# Reading a minibinder interface, swap by swap

The starting design is a 65-residue minibinder that lays its first strand alongside the C-terminal strand of its target, a transmembrane anchor protein from Pseudomonadota. All structures and outcomes here come from computational predictions of the interface, not from measurements.

Target: MQPQRSLENQAGNRPLKRGNSTAQVKSPAAGASPSAQTRWRDETRFTLAPGQGIEIKLRMNEGTKAAFAWAVQGKGAVNYDTHGDGGGRSISYQKGRGVPADEGELVAAFTGNHGWFWRNRGNTEVAVVLRTRGDYLELRRPL

Starting binder: MRRRVYIEPVLVIRNNGEYKFAYEVIDYYTGRAVSPNGDPDAFWDFDDEQDARQYARRHRLELLQ

The predicted pose of the binder on its target:
Amino acid sequence: MQPQRSLENQAGNRPLKRGNSTAQVKSPAAGASPSAQTRWRDETRFTLAPGQGIEIKLRMNEGTKAAFAWAVQGKGAVNYDTHGDGGGRSISYQKGRGVPADEGELVAAFTGNHGWFWRNRGNTEVAVVLRTRGDYLELRRPL
Amino acid sequence: MRRRVYIEPVLVIRNNGEYKFAYEVIDYYTGRAVSPNGDPDAFWDFDDEQDARQYARRHRLELLQ
Repeated sequence: MQPQRSLENQAGNRPLKRGNSTAQVKSPAAGASPSAQTRWRDETRFTLAPGQGIEIKLRMNEGTKAAFAWAVQGKGAVNYDTHGDGGGRSISYQKGRGVPADEGELVAAFTGNHGWFWRNRGNTEVAVVLRTRGDYLELRRPL
Repeated sequence: MRRRVYIEPVLVIRNNGEYKFAYEVIDYYTGRAVSPNGDPDAFWDFDDEQDARQYARRHRLELLQ
């Protein structure tokens, strides 16, 4: 039996091989992005088939900060939950439905895992890029 | 019925550029990792798949794979 998470997290195509842990690319020319001259630490790319979800988490100590930006490539939108959990505690920092992109700063409310659950409730495949930098010890993603 | 879970391999990328593979126990219905025992200092991945399986057995979770 296929578990629900397997179907939602494994769209028959694996997320691209993780980029190297630094995801260093040449800095783009200055653009409109708030982070035009800032180097992202990690860049995580994945696709979601219709109905599929995925969770990507940062291990963070309480009070530390991580900047992030994620976007659906091309057309499309996702539902998301920016959340944290650990040690029996949980929090939802922000949720959205049918959102093509989001950016901001995660401030860990407690020591634990803080990150995102995305789900594609549309009827076409979407590709998403997540970029992160800041004070996190680890980034965790499904293989 | 017992809580249904599965084991998912994950890639862990550390802040010094090192990486490791690990295993998480994932709740079948929520799709999120199980947080064992409410321990605030615990981060629940396992270096070995057998440790993840042993955790599921000890906690009477129904391991789906």

Binder residues P9, L11, I13 and N15 form backbone hydrogen bonds with target residues L143, R141, L139 and L137, respectively. Salt bridges flank this pairing: binder E8 meets target R5, R14 meets E138, E24 meets K57 and R140, R32 meets D81, and D45 meets R140. Each variant makes swaps in the best binder so far, called the baseline.

## I13L

Binder I13 pairs with the backbone of target L139. Does it matter if its isomer, leucine, takes over?

Predicted affinity is far lower, and no reliable binding position emerges. Isoleucine's β-branched shape favors strands and may support the pairing, though the contacts do not explain so large a loss.

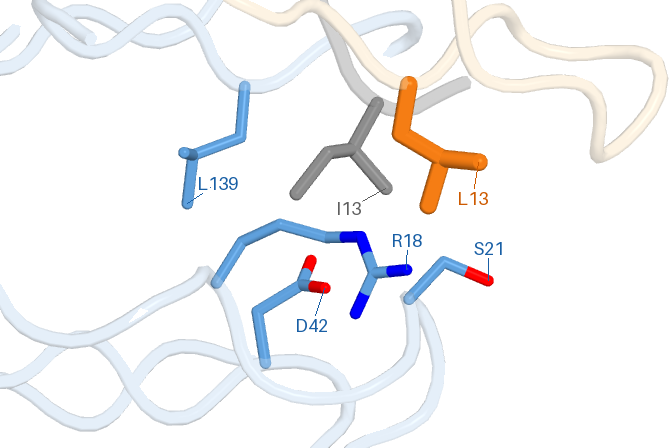
I13L overlaid on the baseline pose near target R18, S21, D42 and L139, with the old side chain gray, the new one orange and target residues blue. Throughout, dashed lines are the polar contacts of just the one model drawn; the text counts only contacts that most of the models share.

## L11D, G17S and G31K

Binder L11 pairs with target R141, G17 has no consistent partner, and G31 grazes target E55. What happens with aspartate, serine and lysine in their places?

The variant comes out far behind in the prediction, without a dependable placement. Any of the three swaps could be responsible.

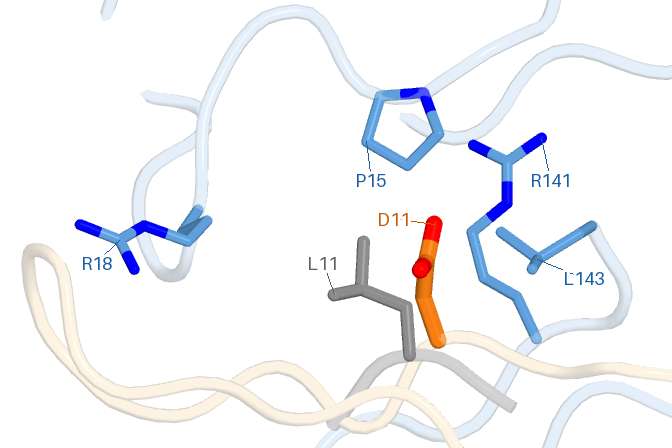
L11D with target P15, R18, R141 and L143.

## D27Q and L64H

Binder D27, in the second strand, makes no lasting target contact, and L64 only brushes target M1. Do glutamine and histidine make a difference here?

This is a poorer predicted binder. Neither new residue holds a target contact, but the pose moves: binder F43 leaves target T111 and G112, while W44 meets target N113. The effect seems indirect.

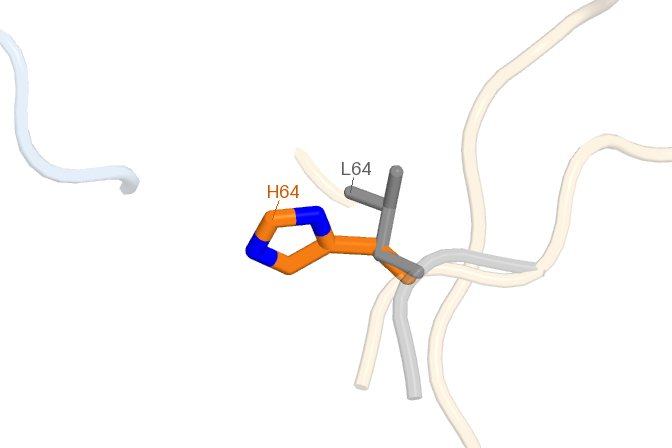
L64H, with the old binder overlaid on the new pose and no target residue close enough to draw.

## R32T, G38S and D39L

Binder R32 forms a salt bridge with target D81, G38 has no regular partner, and D39 skims target G87. How do threonine, serine and leucine fare?

Predicted affinity is about the same, and the baseline stays. In a shifted pose, T32 rests against target E55, S38 remains unengaged, and L39 still skims G87. The new packing may offset the lost bridge.

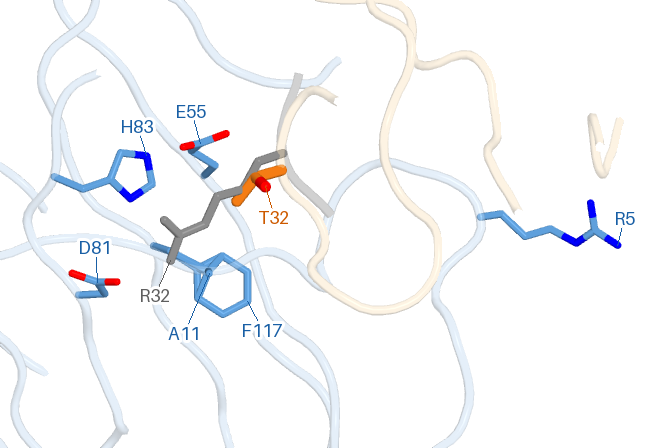
R32T with target R5, A11, E55, D81, H83 and F117.

## L11D

Binder L11 bonds to the backbone of the positively charged target R141. What does aspartate do here on its own?

It is expected to hurt greatly, leaving no trustworthy pose. This swap could therefore account for the earlier triple's loss. Aspartate is a poor strand former with its charge close to the backbone, which probably unsettles the pairing.

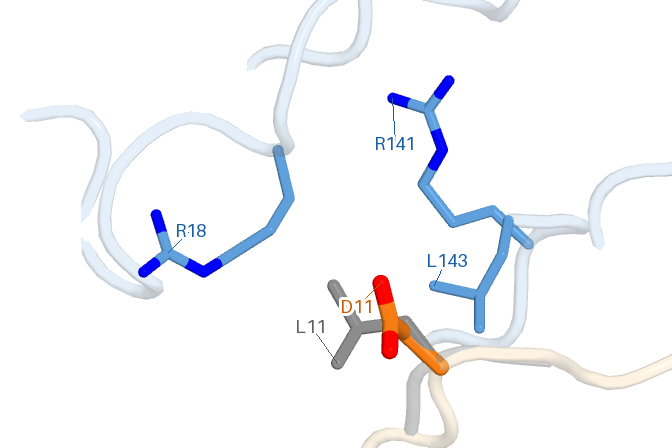
L11D overlaid on the baseline pose beside target R18, R141 and L143.

## D45Q

From a loop, binder D45 makes a salt bridge with target R140. Can neutral glutamine stand in?

The variant is expected to be a much weaker binder and finds no convincing position. Glutamine can hydrogen-bond but cannot balance arginine's charge, so the charge likely matters.

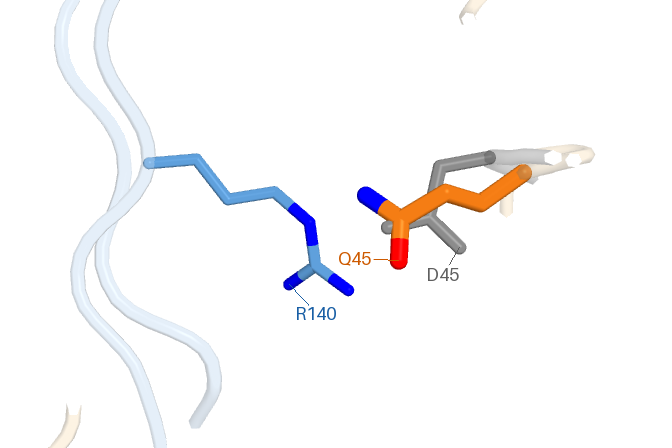
D45Q overlaid on the baseline pose beside target R140.

## V10L, L11V and I26L

Binder V10 lies against target R141, L11 pairs with that residue's backbone, and I26 has no stable target contact. What follows from reshuffling these hydrophobic side chains?

Predicted affinity falls sharply, and the placement becomes uncertain. Two strand positions lose β-branching while one gains it, which might disturb the sheet, but no single swap can be blamed.

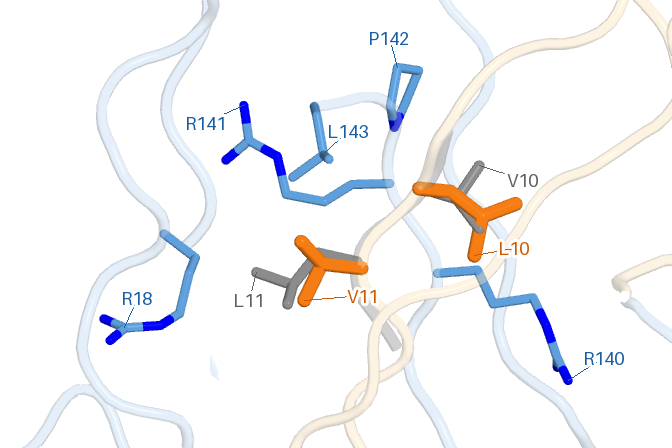
L11V and V10L overlaid on the baseline pose with target R18, R140, R141, P142 and L143.

## N15A and F21L

Binder N15 sits against target L137 and bonds to its backbone, while F21 leans on target L143. How does the interface respond to two smaller side chains?

The pair is expected to help, and this variant becomes the baseline. As the pose adjusts, L21 keeps the L143 contact and A15 lightly touches target R41 and L137. Smaller residues may let the binder settle better, although the contacts do not show why.

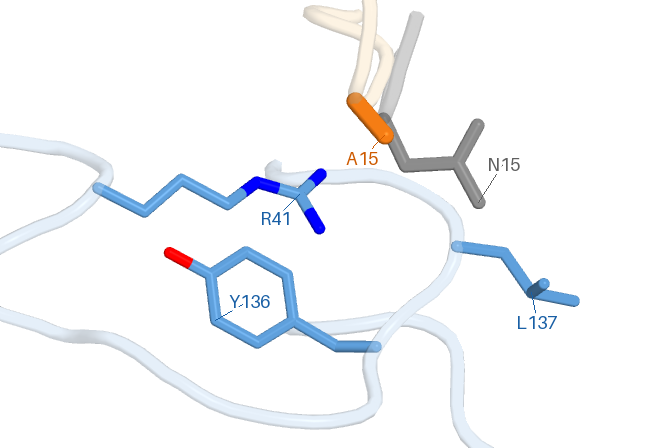
N15A with target R41, Y136 and L137.

## G38S

Binder G38 now grazes target G88. What comes of giving it serine's small polar side chain?

The prediction is essentially level, so the swap is not kept. The pose shifts, but S38 only brushes target G87 and G88, probably too lightly to matter.

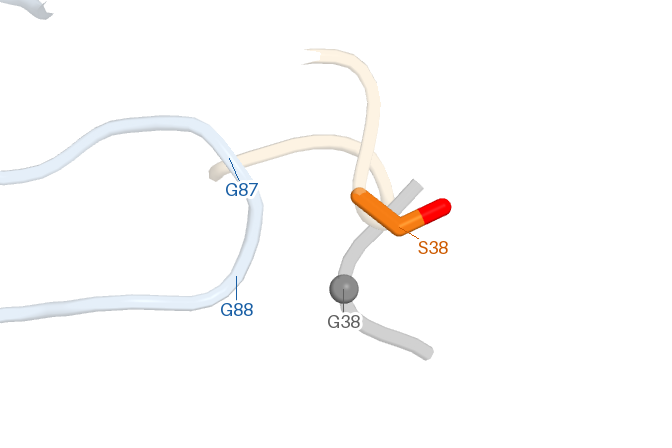
G38S near target G87 and G88, with the old binder overlaid on the new pose.

## P9F

Binder P9 nestles against target L143 and shares a backbone hydrogen bond with it. How does phenylalanine's larger ring compare?

It gives a far poorer predicted binder with no well-defined pose. Proline may fix the local backbone shape, or the aromatic ring may simply not fit.

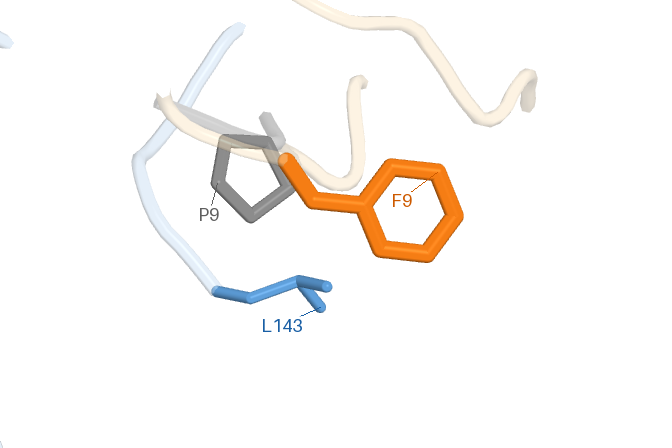
P9F overlaid on the baseline pose beside target L143.

## L11E, A15Q and E24I

Binder L11 pairs with target R141 and contacts L143, A15 skims target R41 and L137, and E24 bridges to target K57 and R140. What if they become glutamate, glutamine and isoleucine?

The variant comes out behind in the prediction. E11 keeps leucine's contacts and adds a salt bridge to R141, Q15 rests on R41, and the first strand gains packing in a shifted pose. However, I24 only lies against R140, and binder D45 also loses its bridge to that arginine. The lost charge pairs plausibly outweigh the gains.

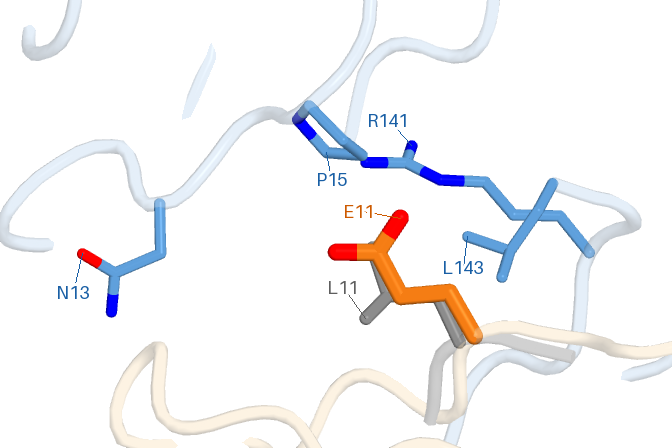
L11E with target N13, P15, R141 and L143.

## E8Q

In this baseline, binder E8 rests against target P142. What does removing its charge while keeping its size do?

Predicted affinity is higher, and E8Q joins the baseline. The pose moves, and Q8 retains P142 while adding a hydrogen bond to the backbone of target L143. Unlike charged glutamate, glutamine's side chain can donate a hydrogen bond, which may explain the gain.

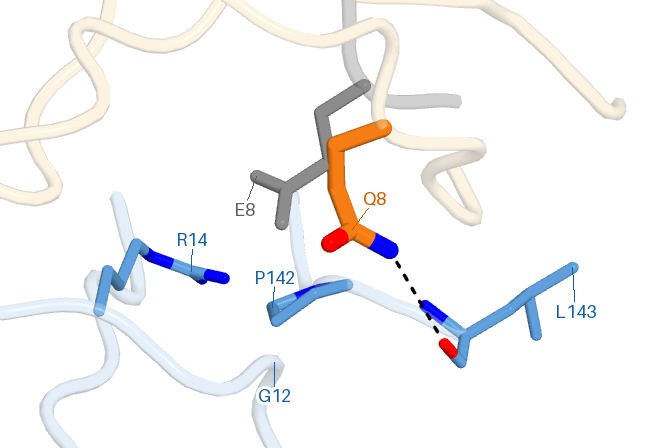
E8Q with target G12, R14, P142 and L143.

## A15I and R32E

Binder A15 now pairs with target L137, while R32 lies across target E55, D81 and F117, forming a salt bridge with D81. What happens with more bulk at one and reversed charge at the other?

A much weaker binder is expected. E32 holds no target contact, and I15 pairs with target L139 instead, suggesting that the strand has slipped. Binder Q8 loses its bond to target L143, and E24 its bridge to target K57. Repulsion from the acidic patch and crowding at position 15 could both contribute.

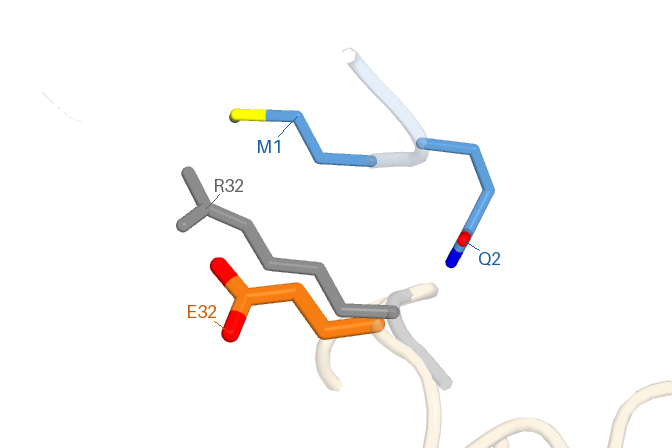
R32E with target M1 and Q2, the old binder overlaid on the new pose.

## I26E, A33L and F43Y

Binder I26 has no consistent target partner, A33 hydrogen-bonds through its backbone to target E55, and F43 lies on target R59 and N113. How do glutamate, leucine and tyrosine do?

Together they are expected to hurt considerably. L33 merely grazes target D85 and N113, Y43 hardly reaches R59, and binder R32 trades its packing with target D81 and F117 for H83. The loop may be displaced, or a charge at position 26 may disturb the binder's fold.

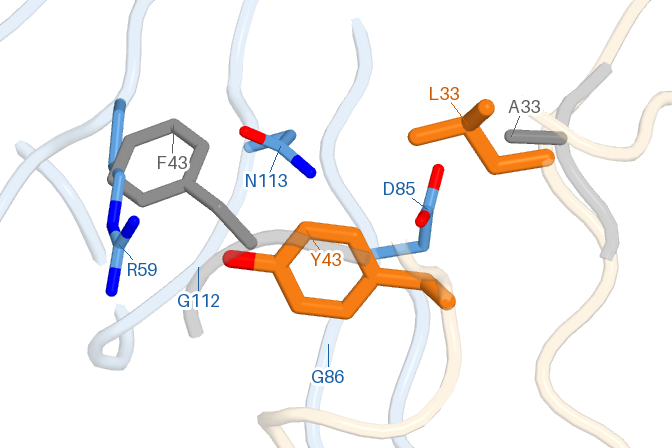
F43Y and A33L with target R59, D85, G86, G112 and N113, the old binder overlaid on the new pose.

## V12P and T30E

Binder V12 sits against target E138 and R140, and T30 brushes target F117. What do proline and glutamate bring?

This variant lands far behind in the prediction. Both positions keep their contacts, but binder Q8 loses its hydrogen bond to target L143, and V10 and L21 come away from target P142 and L143, respectively. Proline lacks a backbone NH and may distort the middle of the strand, though T30E could share the blame.

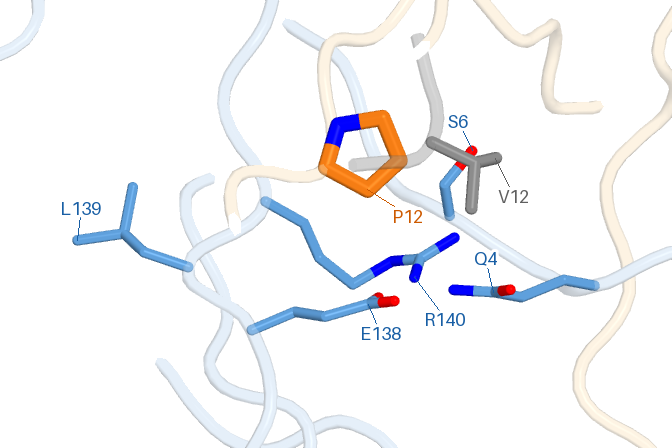
V12P with target Q4, S6, E138, L139 and R140.

## L11Q

Binder L11 still pairs with target R141 and touches L143. How does polar, uncharged glutamine fare?

Predicted affinity hardly changes, and leucine stays. Q11 keeps both contacts, although binder L21 leaves L143 as the pose shifts. This suggests that aspartate's trouble lies in its short, charged side chain more than in polarity itself.

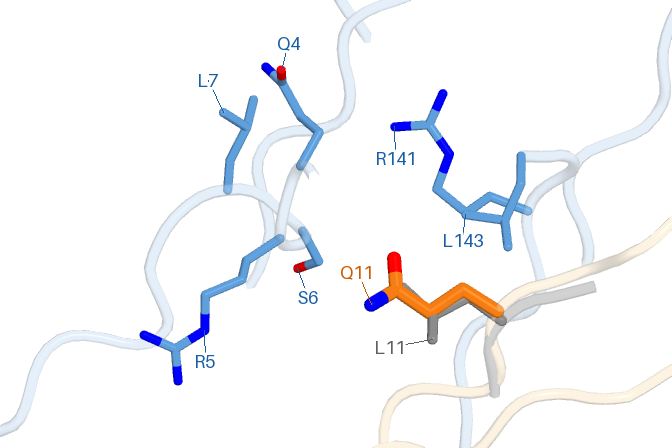
L11Q with target Q4, R5, S6, L7, R141 and L143.

## Y28K, G31A and F43P

Binder Y28 now has no lasting target contact, G31 skims target E55 and F117, and F43 rests on target R59 and N113. What results from lysine, alanine and proline at these loop positions?

The variant is expected to be a stronger binder, and all three swaps are kept. In the adjusted pose, K28 grazes target M1 and Q2, A31 settles against target G53, and P43 has no regular target partner. Alanine's packing or a stiffer loop may help, but the swaps' effects cannot be separated.

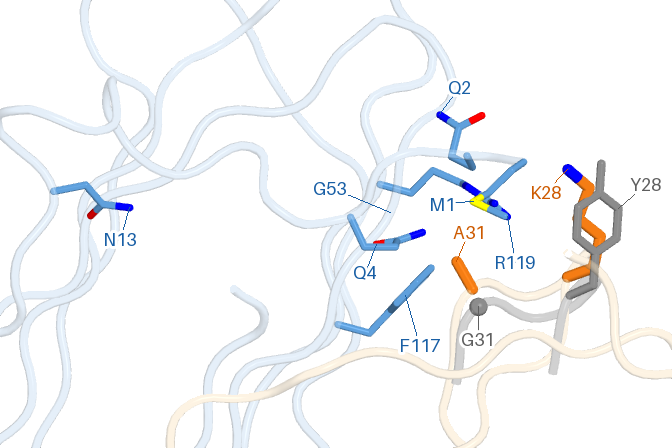
G31A and Y28K with target M1, Q2, Q4, N13, G53, F117 and R119.

## What this target wants from a binder

The best design carries E8Q, N15A, F21L, Y28K, G31A and F43P. It is a far better predicted binder than the start, with a confidently modelled interface.

Final binder: MRRRVYIQPVLVIRANGEYKLAYEVIDKYTARAVSPNGDPDAPWDFDDEQDARQYARRHRLELLQ

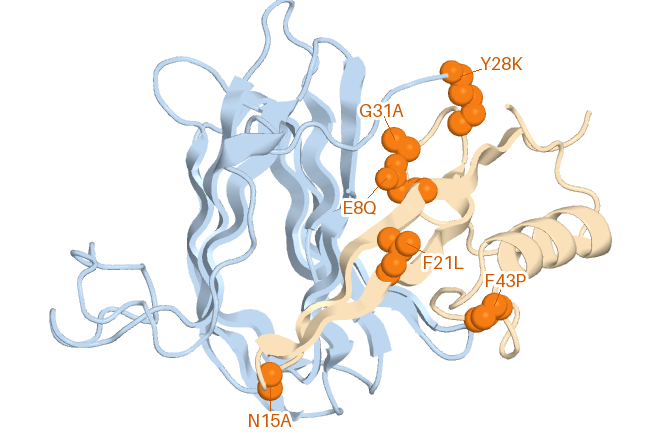
The final complex, with the target pale blue, the binder pale orange and side chains that differ from the start as orange spheres.

The predictions favor a binder whose positions 9, 11, 13 and 15 pair with the target backbone from L143 to L137. Along that binder stretch they prefer glutamine at 8, proline at 9 and isoleucine at 13, with valines retained at 10 and 12. Position 11 accepts leucine or glutamine, and alanine at 15 is favored together with leucine at 21.

Around the strand, the favored design matches charges: binder R14 with target E138, E24 with K57, D45 with R140, and R32 with E55 and D81, although threonine at 32 is tolerated in one combination. Binder A31 adds a small contact with target G53, and binder W44 spreads its ring over target R59, G86, G112 and N113.

The predictions argue against phenylalanine at 9, aspartate at 11, leucine at 13 and neutral glutamine at 45. Less certainly, since these swaps come with others, they also discourage proline at 12, losing the acid at 24 and placing an acid at 32.